A single tryptophan, the only one in the chain, sits near the C-terminal end of a largely helical site on the flagellar export chaperone FliS from Domibacillus. That protein was the target, and the binder was a nanobody (VHH). All structures and binding effects described here were computed, and none was measured.

Target sequence: MNRKQAREMYVQNAIATASPVEMASLLLQESIKCMKKAKVSMEGSNRFEQNLHLKRAQQCIMEIVPFLNEKTKEGQSVSIVYRRINAMLVEANVKSDLVLIDEAERMVSSLYQAWQDSRKPQ

Starting nanobody: QVQLVETGGGLVQPGGSLKLSCAASGSIFSLPKMGWYRQAPGKQRELVATMNLLGSIKSEDSVKGRFTISRDNAKNTVYLQMNSLKPEDTAVYYCNARDDVTGPTDYWGQGTQVTVSS

Computed backbone of the complex, before any changes:
Amino acid sequence: MNRKQAREMYVQNAIATASPVEMASLLLQESIKCMKKAKVSMEGSNRFEQNLHLKRAQQCIMEIVPFLNEKTKEGQSVSIVYRRINAMLVEANVKSDLVLIDEAERMVSSLYQAWQDSRKPQ
Amino acid sequence: QVQLVETGGGLVQPGGSLKLSCAASGSIFSLPKMGWYRQAPGKQRELVATMNLLGSIKSEDSVKGRFTISRDNAKNTVYLQMNSLKPEDTAVYYCNARDDVTGPTDYWGQGTQVTVSS
């Protein structure tokens, strides 16, 4: 098992044993890391690595959606944010668009902050 | 740039209801915090209610149980349902959106007048 494989296994195990808030936080952090790697790959014209990192970022984002309470209008509205980010990452990958990745990263960072705030009383 | 447009204000009798809407347009599709502030004549602008991307709400104690904030992220719109209106709710209501992630940037609407009188 190489170092990359060991790291990916550690992250997946942490997600599998986490509370919903911890799970969302870990997935959003991993997505941000993958978006940063994708930007580096895109700047270096490495389309293979660009695609790998953006697909991993998308996977992390979309793994959160099943845990949202979509029986309510509020939960449906929240899930739209994740789906919108996924669509932005798809478009960014197709067009090799750094600006779209920056916008997606900004939205993910906003979600991450919102999850952190939910850990605090009130 | 981001523009916020409020609608739904007006004149209403005590005990009546109004629903305010604020639609965001521009280059941002999901703003981290959206909400409502109000300013009565001669008073400071005060928080009414805000909601983050996850639906977590902060609201001023005097409006709890009477005002309900909601968002529709598909439309980039935040709403304020105001019930059991009182004369002291008379104010200009401002939509606010705040982006604390990339820098401290507040976006404000131009305001909509709500007047509660017999």

Numbering is sequential along each chain and follows no antibody scheme. Every mutation was made in the nanobody, on the best design so far. The starting design could not be placed on the target with confidence.

## Trial 1: positions 32 and 102

With P to N at position 32 in CDR1 and T to D at position 102 in CDR3, the nanobody was predicted to far outperform the start. It now had a defined pose: N32 grazed the target's S110, Q113, A114 and D117, while D102 formed a salt bridge with the target's R106. Charge pairing and the release of proline's backbone constraint could both have helped. The two mutations were carried forward together.

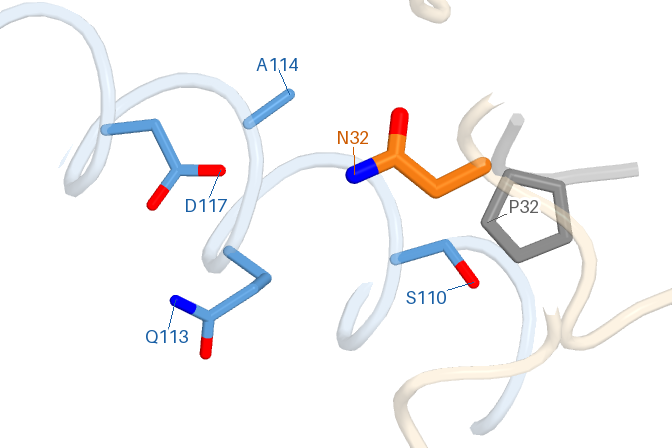
P to N at position 32 is shown near target S110, Q113, A114 and D117, with the old side chain gray, the new one orange and target residues blue. Dashes in these pictures mark polar contacts in a single prediction; the text follows the consensus of the predictions, so the two can differ.

## Trial 2: position 29

Changing F to Y at position 29 in CDR1 would probably leave binding about the same. F29 lay against the target's M88, E103 and M107, with a main-chain hydrogen bond to M107. Tyrosine lost that bond and the M88 contact, but its backbone bonded to target S110. Small shifts elsewhere included binder N32 settling against target A114. The changes seemed to balance, and phenylalanine stayed.

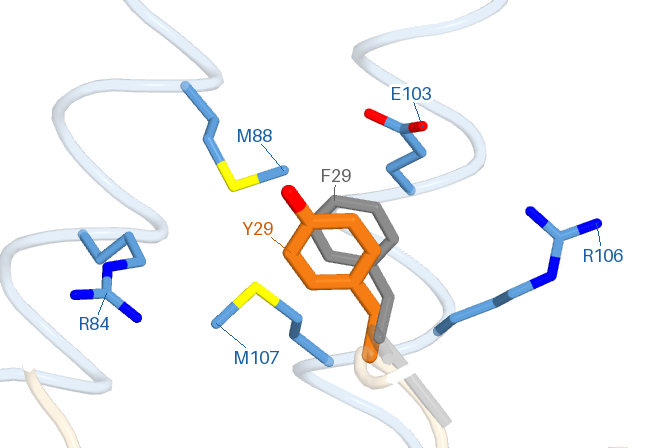
F to Y at position 29 is shown with target M88, E103 and M107.

## Trial 3: position 53

L to V at position 53 in CDR2 made the nanobody a far weaker binder in the prediction. Leucine rested on the target's S110 and L111, whereas valine touched V81 and L111. Being shorter and branched next to the backbone, valine probably could not fill the same space. It was dropped.

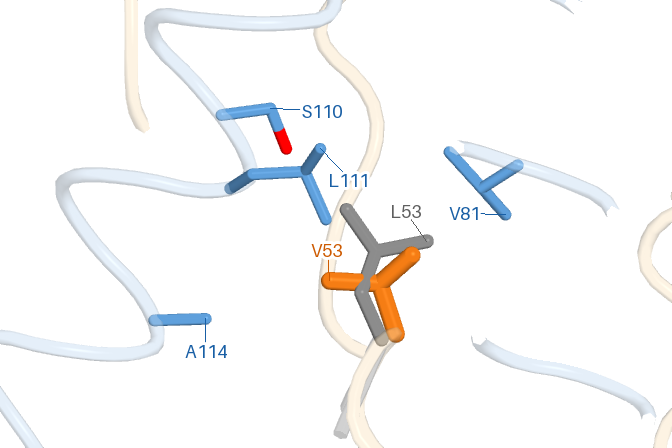
L to V at position 53 is shown with target V81, S110 and L111.

## Trial 4: position 30

Following S to E at position 30 in CDR1, the nanobody was expected to bind far less tightly. The backbone of S30 had hydrogen-bonded to the target's S110, and with glutamate no reliable pose emerged. A long, charged side chain may not fit where the main chain comes so close. Serine was retained.

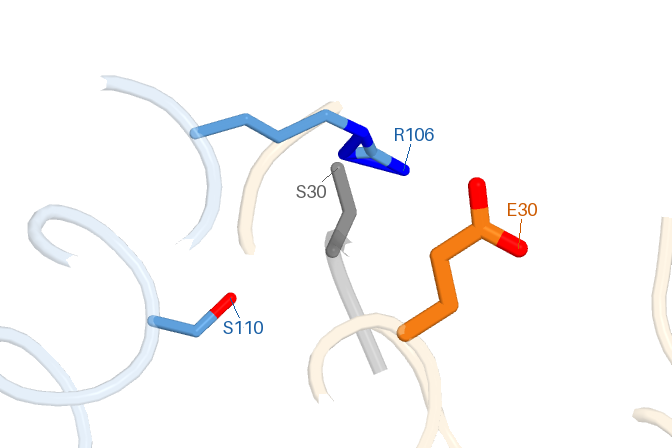
S to E at position 30 is shown with target R106 and S110.

## Trial 5: position 29

What F to L at position 29 produced was weaker predicted binding. Leucine still met the target's E103 and M107, but lost M88 and the main-chain bond to M107. Tyrosine had lost those too, at no overall cost, so the difference may lie in the broad aromatic face or in tyrosine's compensating bond. Leucine was discarded.

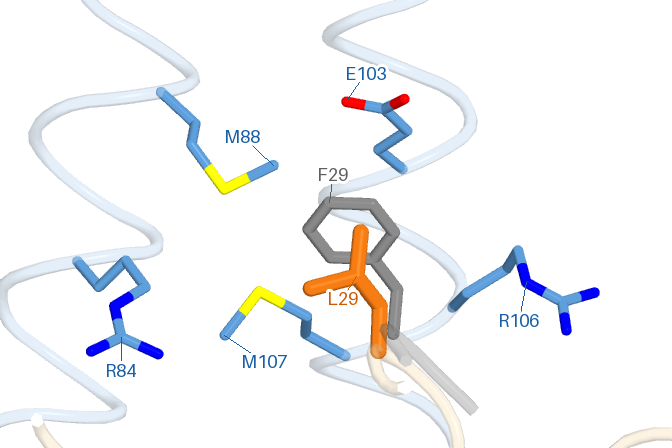
F to L at position 29 is shown with target M88, E103 and M107.

## Trial 6: position 31

The variant with L to I at position 31 in CDR1 was predicted to bind better, and became the best design so far. Either residue only brushed the target's S110, so direct contact did not explain the gain. The neighboring N32 now packed against target A114, suggesting that isoleucine helped shape the loop.

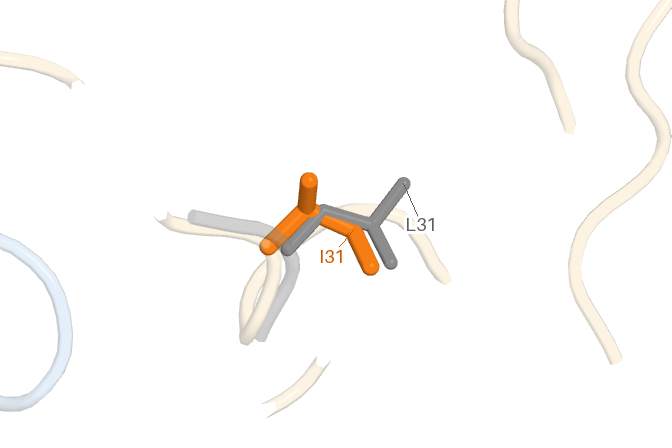
L to I at position 31 is shown, with no target residue close enough to be drawn.

## Trial 7: position 31

With I to Q at position 31, the nanobody fell far behind the best design so far in predicted binding. Isoleucine had hardly touched the target, yet glutamine left the pose uncertain. Since leucine and isoleucine both supported a pose, the loop probably needed a hydrophobic residue here for its own structure. Isoleucine stayed.

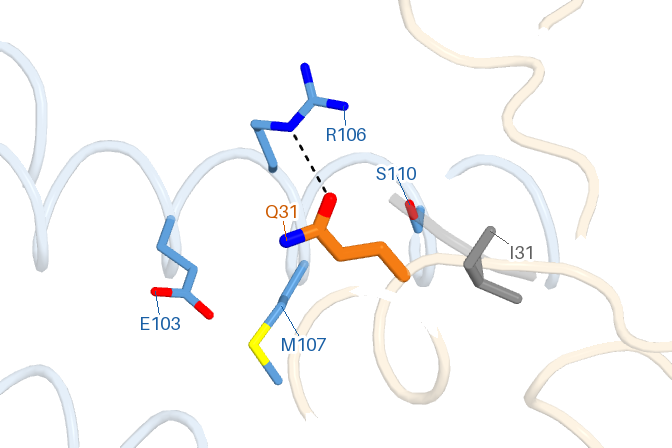
I to Q at position 31 is shown with target E103, R106, M107 and S110.

## Trial 8: position 100

Changing D to Y at position 100 in CDR3 would probably compromise binding severely. Aspartate had only skimmed the target's Q113, but the tyrosine variant had no dependable pose. So light a contact could not account for this, though the ring may have crowded the interface or disturbed CDR3. The mutation was dropped.

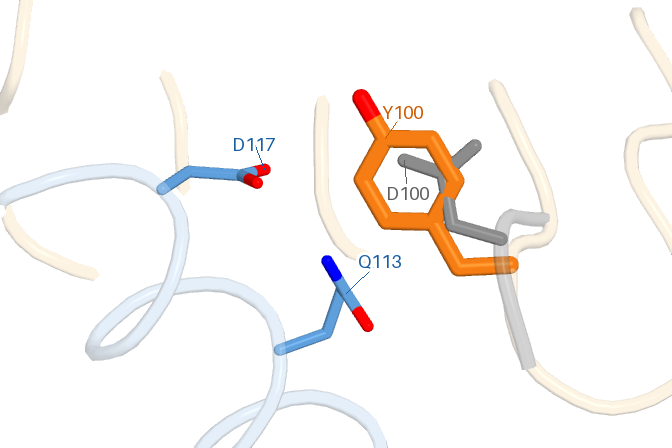
D to Y at position 100 is shown with target Q113 and D117.

## Trial 9: positions 101 and 102

V to L at position 101 and D to A at position 102, both in CDR3, made the nanobody much less potent in the model. Leucine kept valine's contacts with the target's S109 and S110 and also reached R106. Alanine gave up the salt bridge to R106 and held on to nothing, and binder F29 lost a backbone bond to target S110. The missing bridge was a plausible cause, but the larger leucine could also have contributed. Neither was kept.

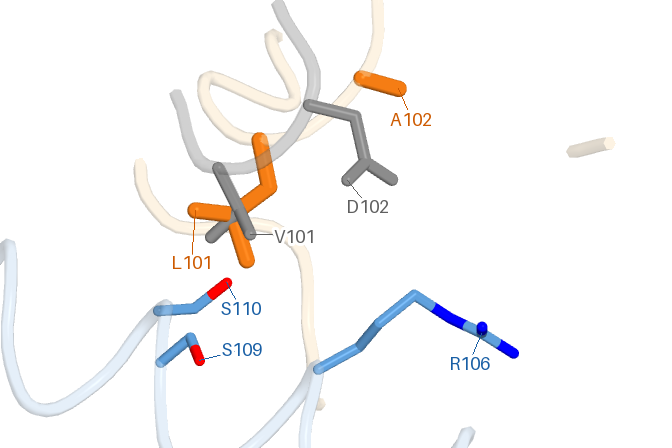
V to L at position 101 and D to A at position 102 are shown with target R106, S109 and S110.

## Trial 10: positions 53 and 58

After L to G at position 53 and K to I at position 58, both in CDR2, predicted binding was far looser. Glycine lost leucine's packing on the target's S110 and L111, merely grazing V78 and A114. Isoleucine lost lysine's faint contact with target Q122. In CDR1, F29 left target M88, and the backbone bond network to S110 shifted from positions 29 and 30 to 31. The valine result made position 53 the likelier culprit. Both mutations were discarded.

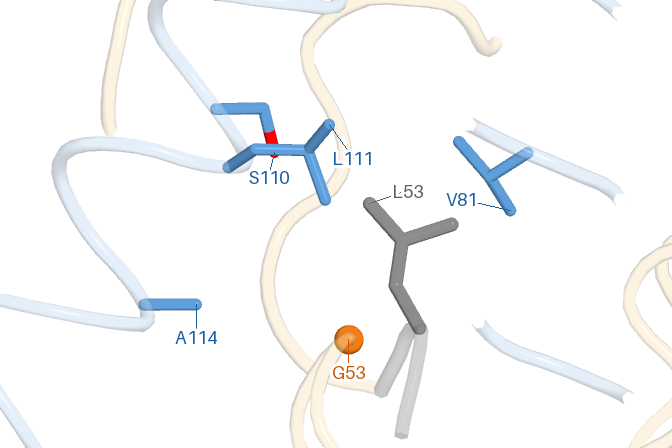
L to G at position 53 is shown with target S110, L111 and A114.

## Trial 11: position 32

N to I at position 32 produced much weaker computed binding. In the best design so far, asparagine packed on the target's A114 and hydrogen-bonded to D117. Isoleucine is similar in size but cannot make that side-chain bond, which may be why the pose was no longer well defined. Asparagine stayed.

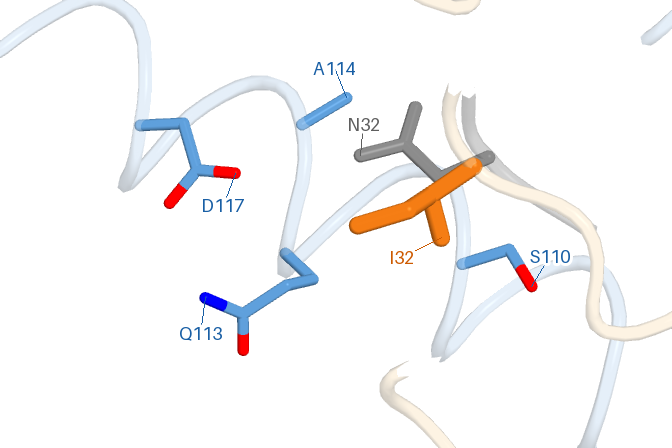
N to I at position 32 is shown with target A114 and D117.

## Trial 12: positions 30 and 56

The variant with S to G at position 30 and S to L at position 56 was predicted to bind better, and both mutations were carried forward. Glycine preserved the backbone bond to the target's S110, which needs no side chain. In CDR2, S56 had made no lasting contact, whereas leucine lay against target D117. Added packing, a more accommodating CDR1 backbone, or both could explain the gain.

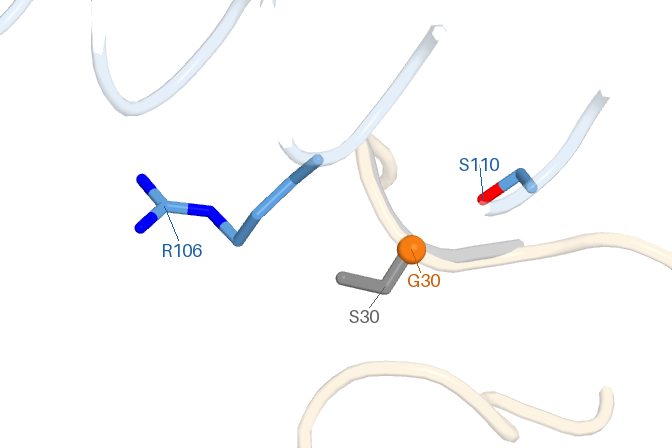
S to G at position 30 is shown with target R106 and S110.

## Trial 13: positions 29 and 102

With F to Y at position 29 and D to E at position 102, the nanobody was predicted to perform like the best design so far. Tyrosine kept the target's M88, E103 and M107, though not the main-chain bond to M107. Glutamate packed against target R106 without a salt bridge, so that bridge was apparently dispensable here, perhaps because an acidic group remained nearby. Neither was adopted.

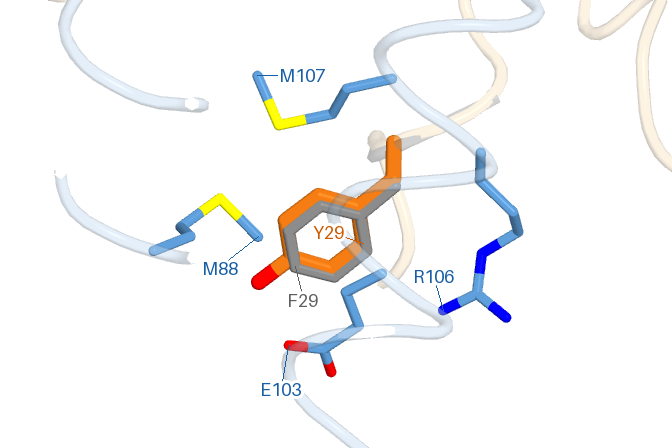
F to Y at position 29 is shown with target M88, E103 and M107.

## Trial 14: positions 30 and 53

Changing G to D at position 30 and L to V at position 53 would probably weaken binding greatly. Glycine had bonded to the target's S110 and leucine had packed on S110 and L111, but the variant could not be placed reliably. Valine had already been costly alone, so aspartate's share was unclear, although the result echoed that for glutamate at position 30. Both were dropped.

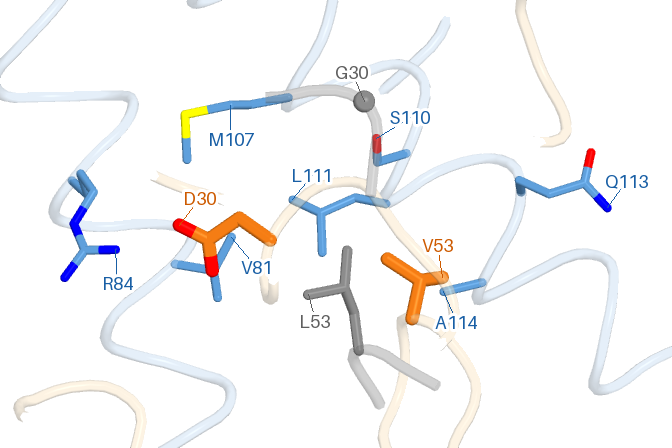
L to V at position 53 and G to D at position 30 are shown on the earlier design's pose, with target V81, S110 and L111.

## Trial 15: positions 56 and 102

L to V at position 56 and D to Y at position 102 lowered the nanobody's predicted potency. Valine no longer reached the target's D117. Tyrosine replaced the salt bridge to target R106 with a hydrogen bond and packing, and binder F29 also met that arginine. Meanwhile, binder N52 lost its hydrogen bonds to D117 and the A114 backbone. A loosened CDR2 and the lost charge pair were both possible causes, and neither mutation was kept.

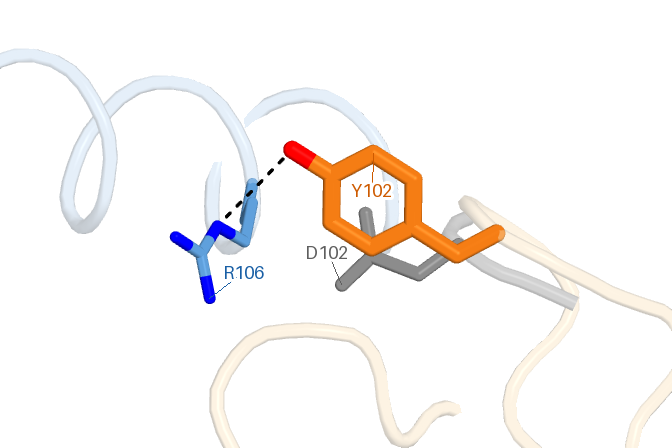
D to Y at position 102 is shown with target R106.

## Trial 16: positions 29 and 54

Following F to Y at position 29 and L to I at position 54, the nanobody was expected to bind about as tightly as the best design so far. Tyrosine again kept the ring's packing partners. In CDR2, isoleucine lay against the target's A114 and W115 just as leucine had, suggesting that this hydrophobic patch accepted either shape. The design stayed as it was.

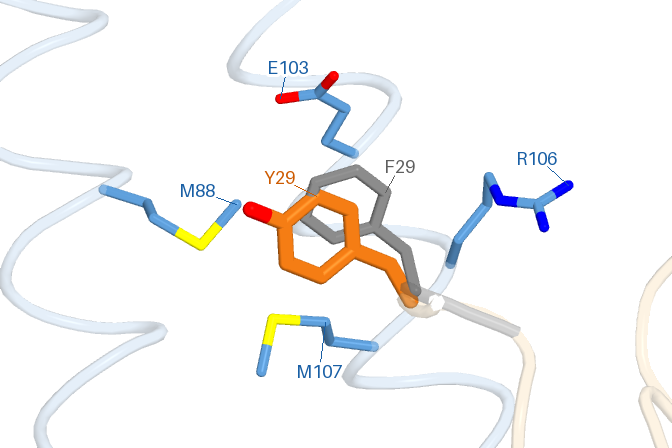
F to Y at position 29 is shown with target M88, E103 and M107.

## Trial 17: positions 29 and 31

F to K at position 29 with I to N at position 31 gave far weaker predicted binding, and the pose became uncertain. Lysine put a charge where a ring had covered the target's M88 and M107, and nearby target E103 evidently did not rescue the variant. Asparagine, like glutamine earlier, made position 31 polar. Either might have been enough, and both were discarded.

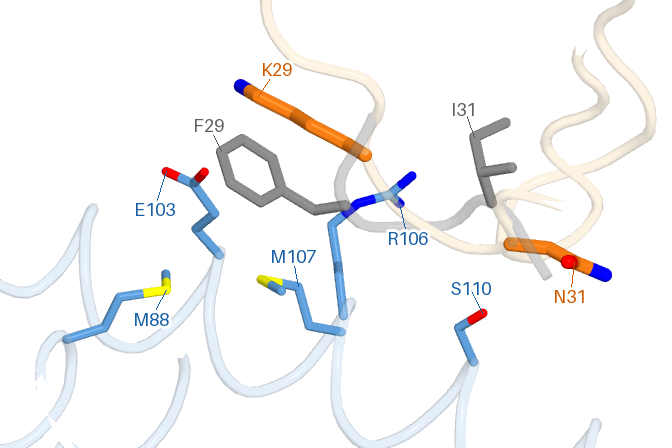
F to K at position 29 and I to N at position 31 are shown with target M88, E103, M107 and S110.

## Trial 18: positions 29 and 100

The variant with F to Y at position 29 and D to E at position 100 came out about equivalent in modelled binding. Tyrosine behaved as in trial 16. Glutamate packed on the target's Q113, which aspartate had only skimmed, but also brought its negative charge close to target D117. Packing and repulsion may have cancelled, and neither mutation was adopted.

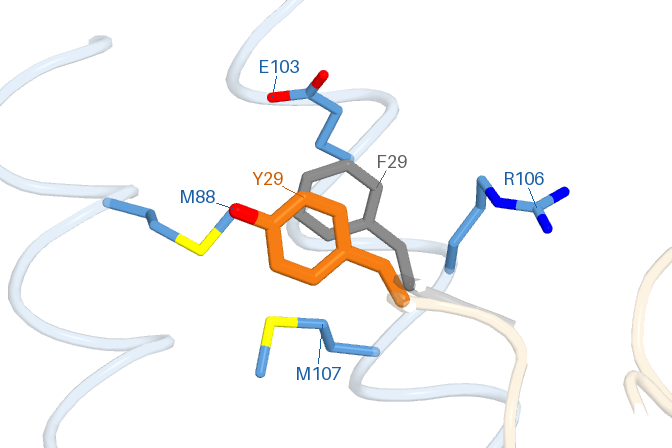
F to Y at position 29 is shown with target M88, E103 and M107.

## Trial 19: positions 29 and 32

With F to Y at position 29 and N to Y at position 32, the nanobody was predicted to fall far short of the best design so far. Y32 spread over the target's S110, Q113, A114 and D117, but lacked asparagine's hydrogen bond to D117. Y29 lost target M88, binder N52 and L56 picked up target S118, and L56 left D117. Backbone bonds from binder G30 to target S110 and binder R71 to target S77 also went. Tyrosine at 29 had repeatedly been neutral, so the bulky ring at 32 probably displaced the interface. Neither was kept.

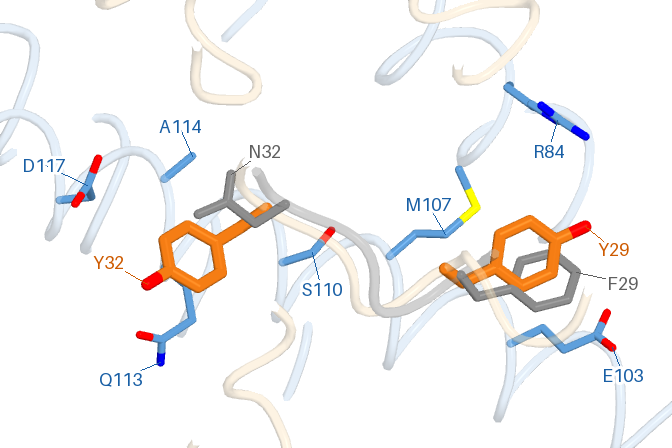
F to Y at position 29 and N to Y at position 32 are shown with target M107, S110, A114 and D117.

## What the target favored

The best design overall came from trial 12. It carried G30, I31, N32, L56 and D102 in place of the starting residues, had a confidently modelled interface, and was predicted to bind far better than the start.

Final nanobody: QVQLVETGGGLVQPGGSLKLSCAASGSIFGINKMGWYRQAPGKQRELVATMNLLGLIKSEDSVKGRFTISRDNAKNTVYLQMNSLKPEDTAVYYCNARDDVDGPTDYWGQGTQVTVSS

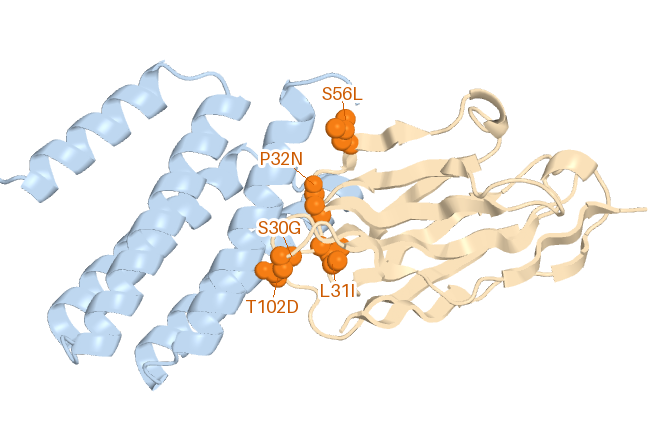
The final complex is shown with the target pale blue, the binder pale orange and the side chains that differ from the start as orange spheres.

The predictions favored hydrophobic packing along the target's C-terminal helix, flanked by polar contacts. That meant an aromatic residue at binder position 29 against target M88, E103 and M107, leucine at 53 on S110 and L111, and leucine or isoleucine at 54 on A114 and W115. In CDR1, they favored glycine or serine at 30, whose backbone bonded to target S110, and a hydrophobic residue at 31, preferably isoleucine.

Target D117 was best met by asparagine at binder position 32, with a further hydrogen bond from N52 and packing from L56. In CDR3, the better designs had valine at 101 on target S109 and S110, an acid at 102 facing R106, and an acid at 100. Framework residues R71, N73 and A74 also engaged the target's S77, I80, V81 and R84, but were never varied.

The changes to avoid, on these predictions, were losing the ring at binder position 29, an acid at 30, a polar residue at 31, a shorter side chain at 53, isoleucine or tyrosine at 32, and tyrosine at 100.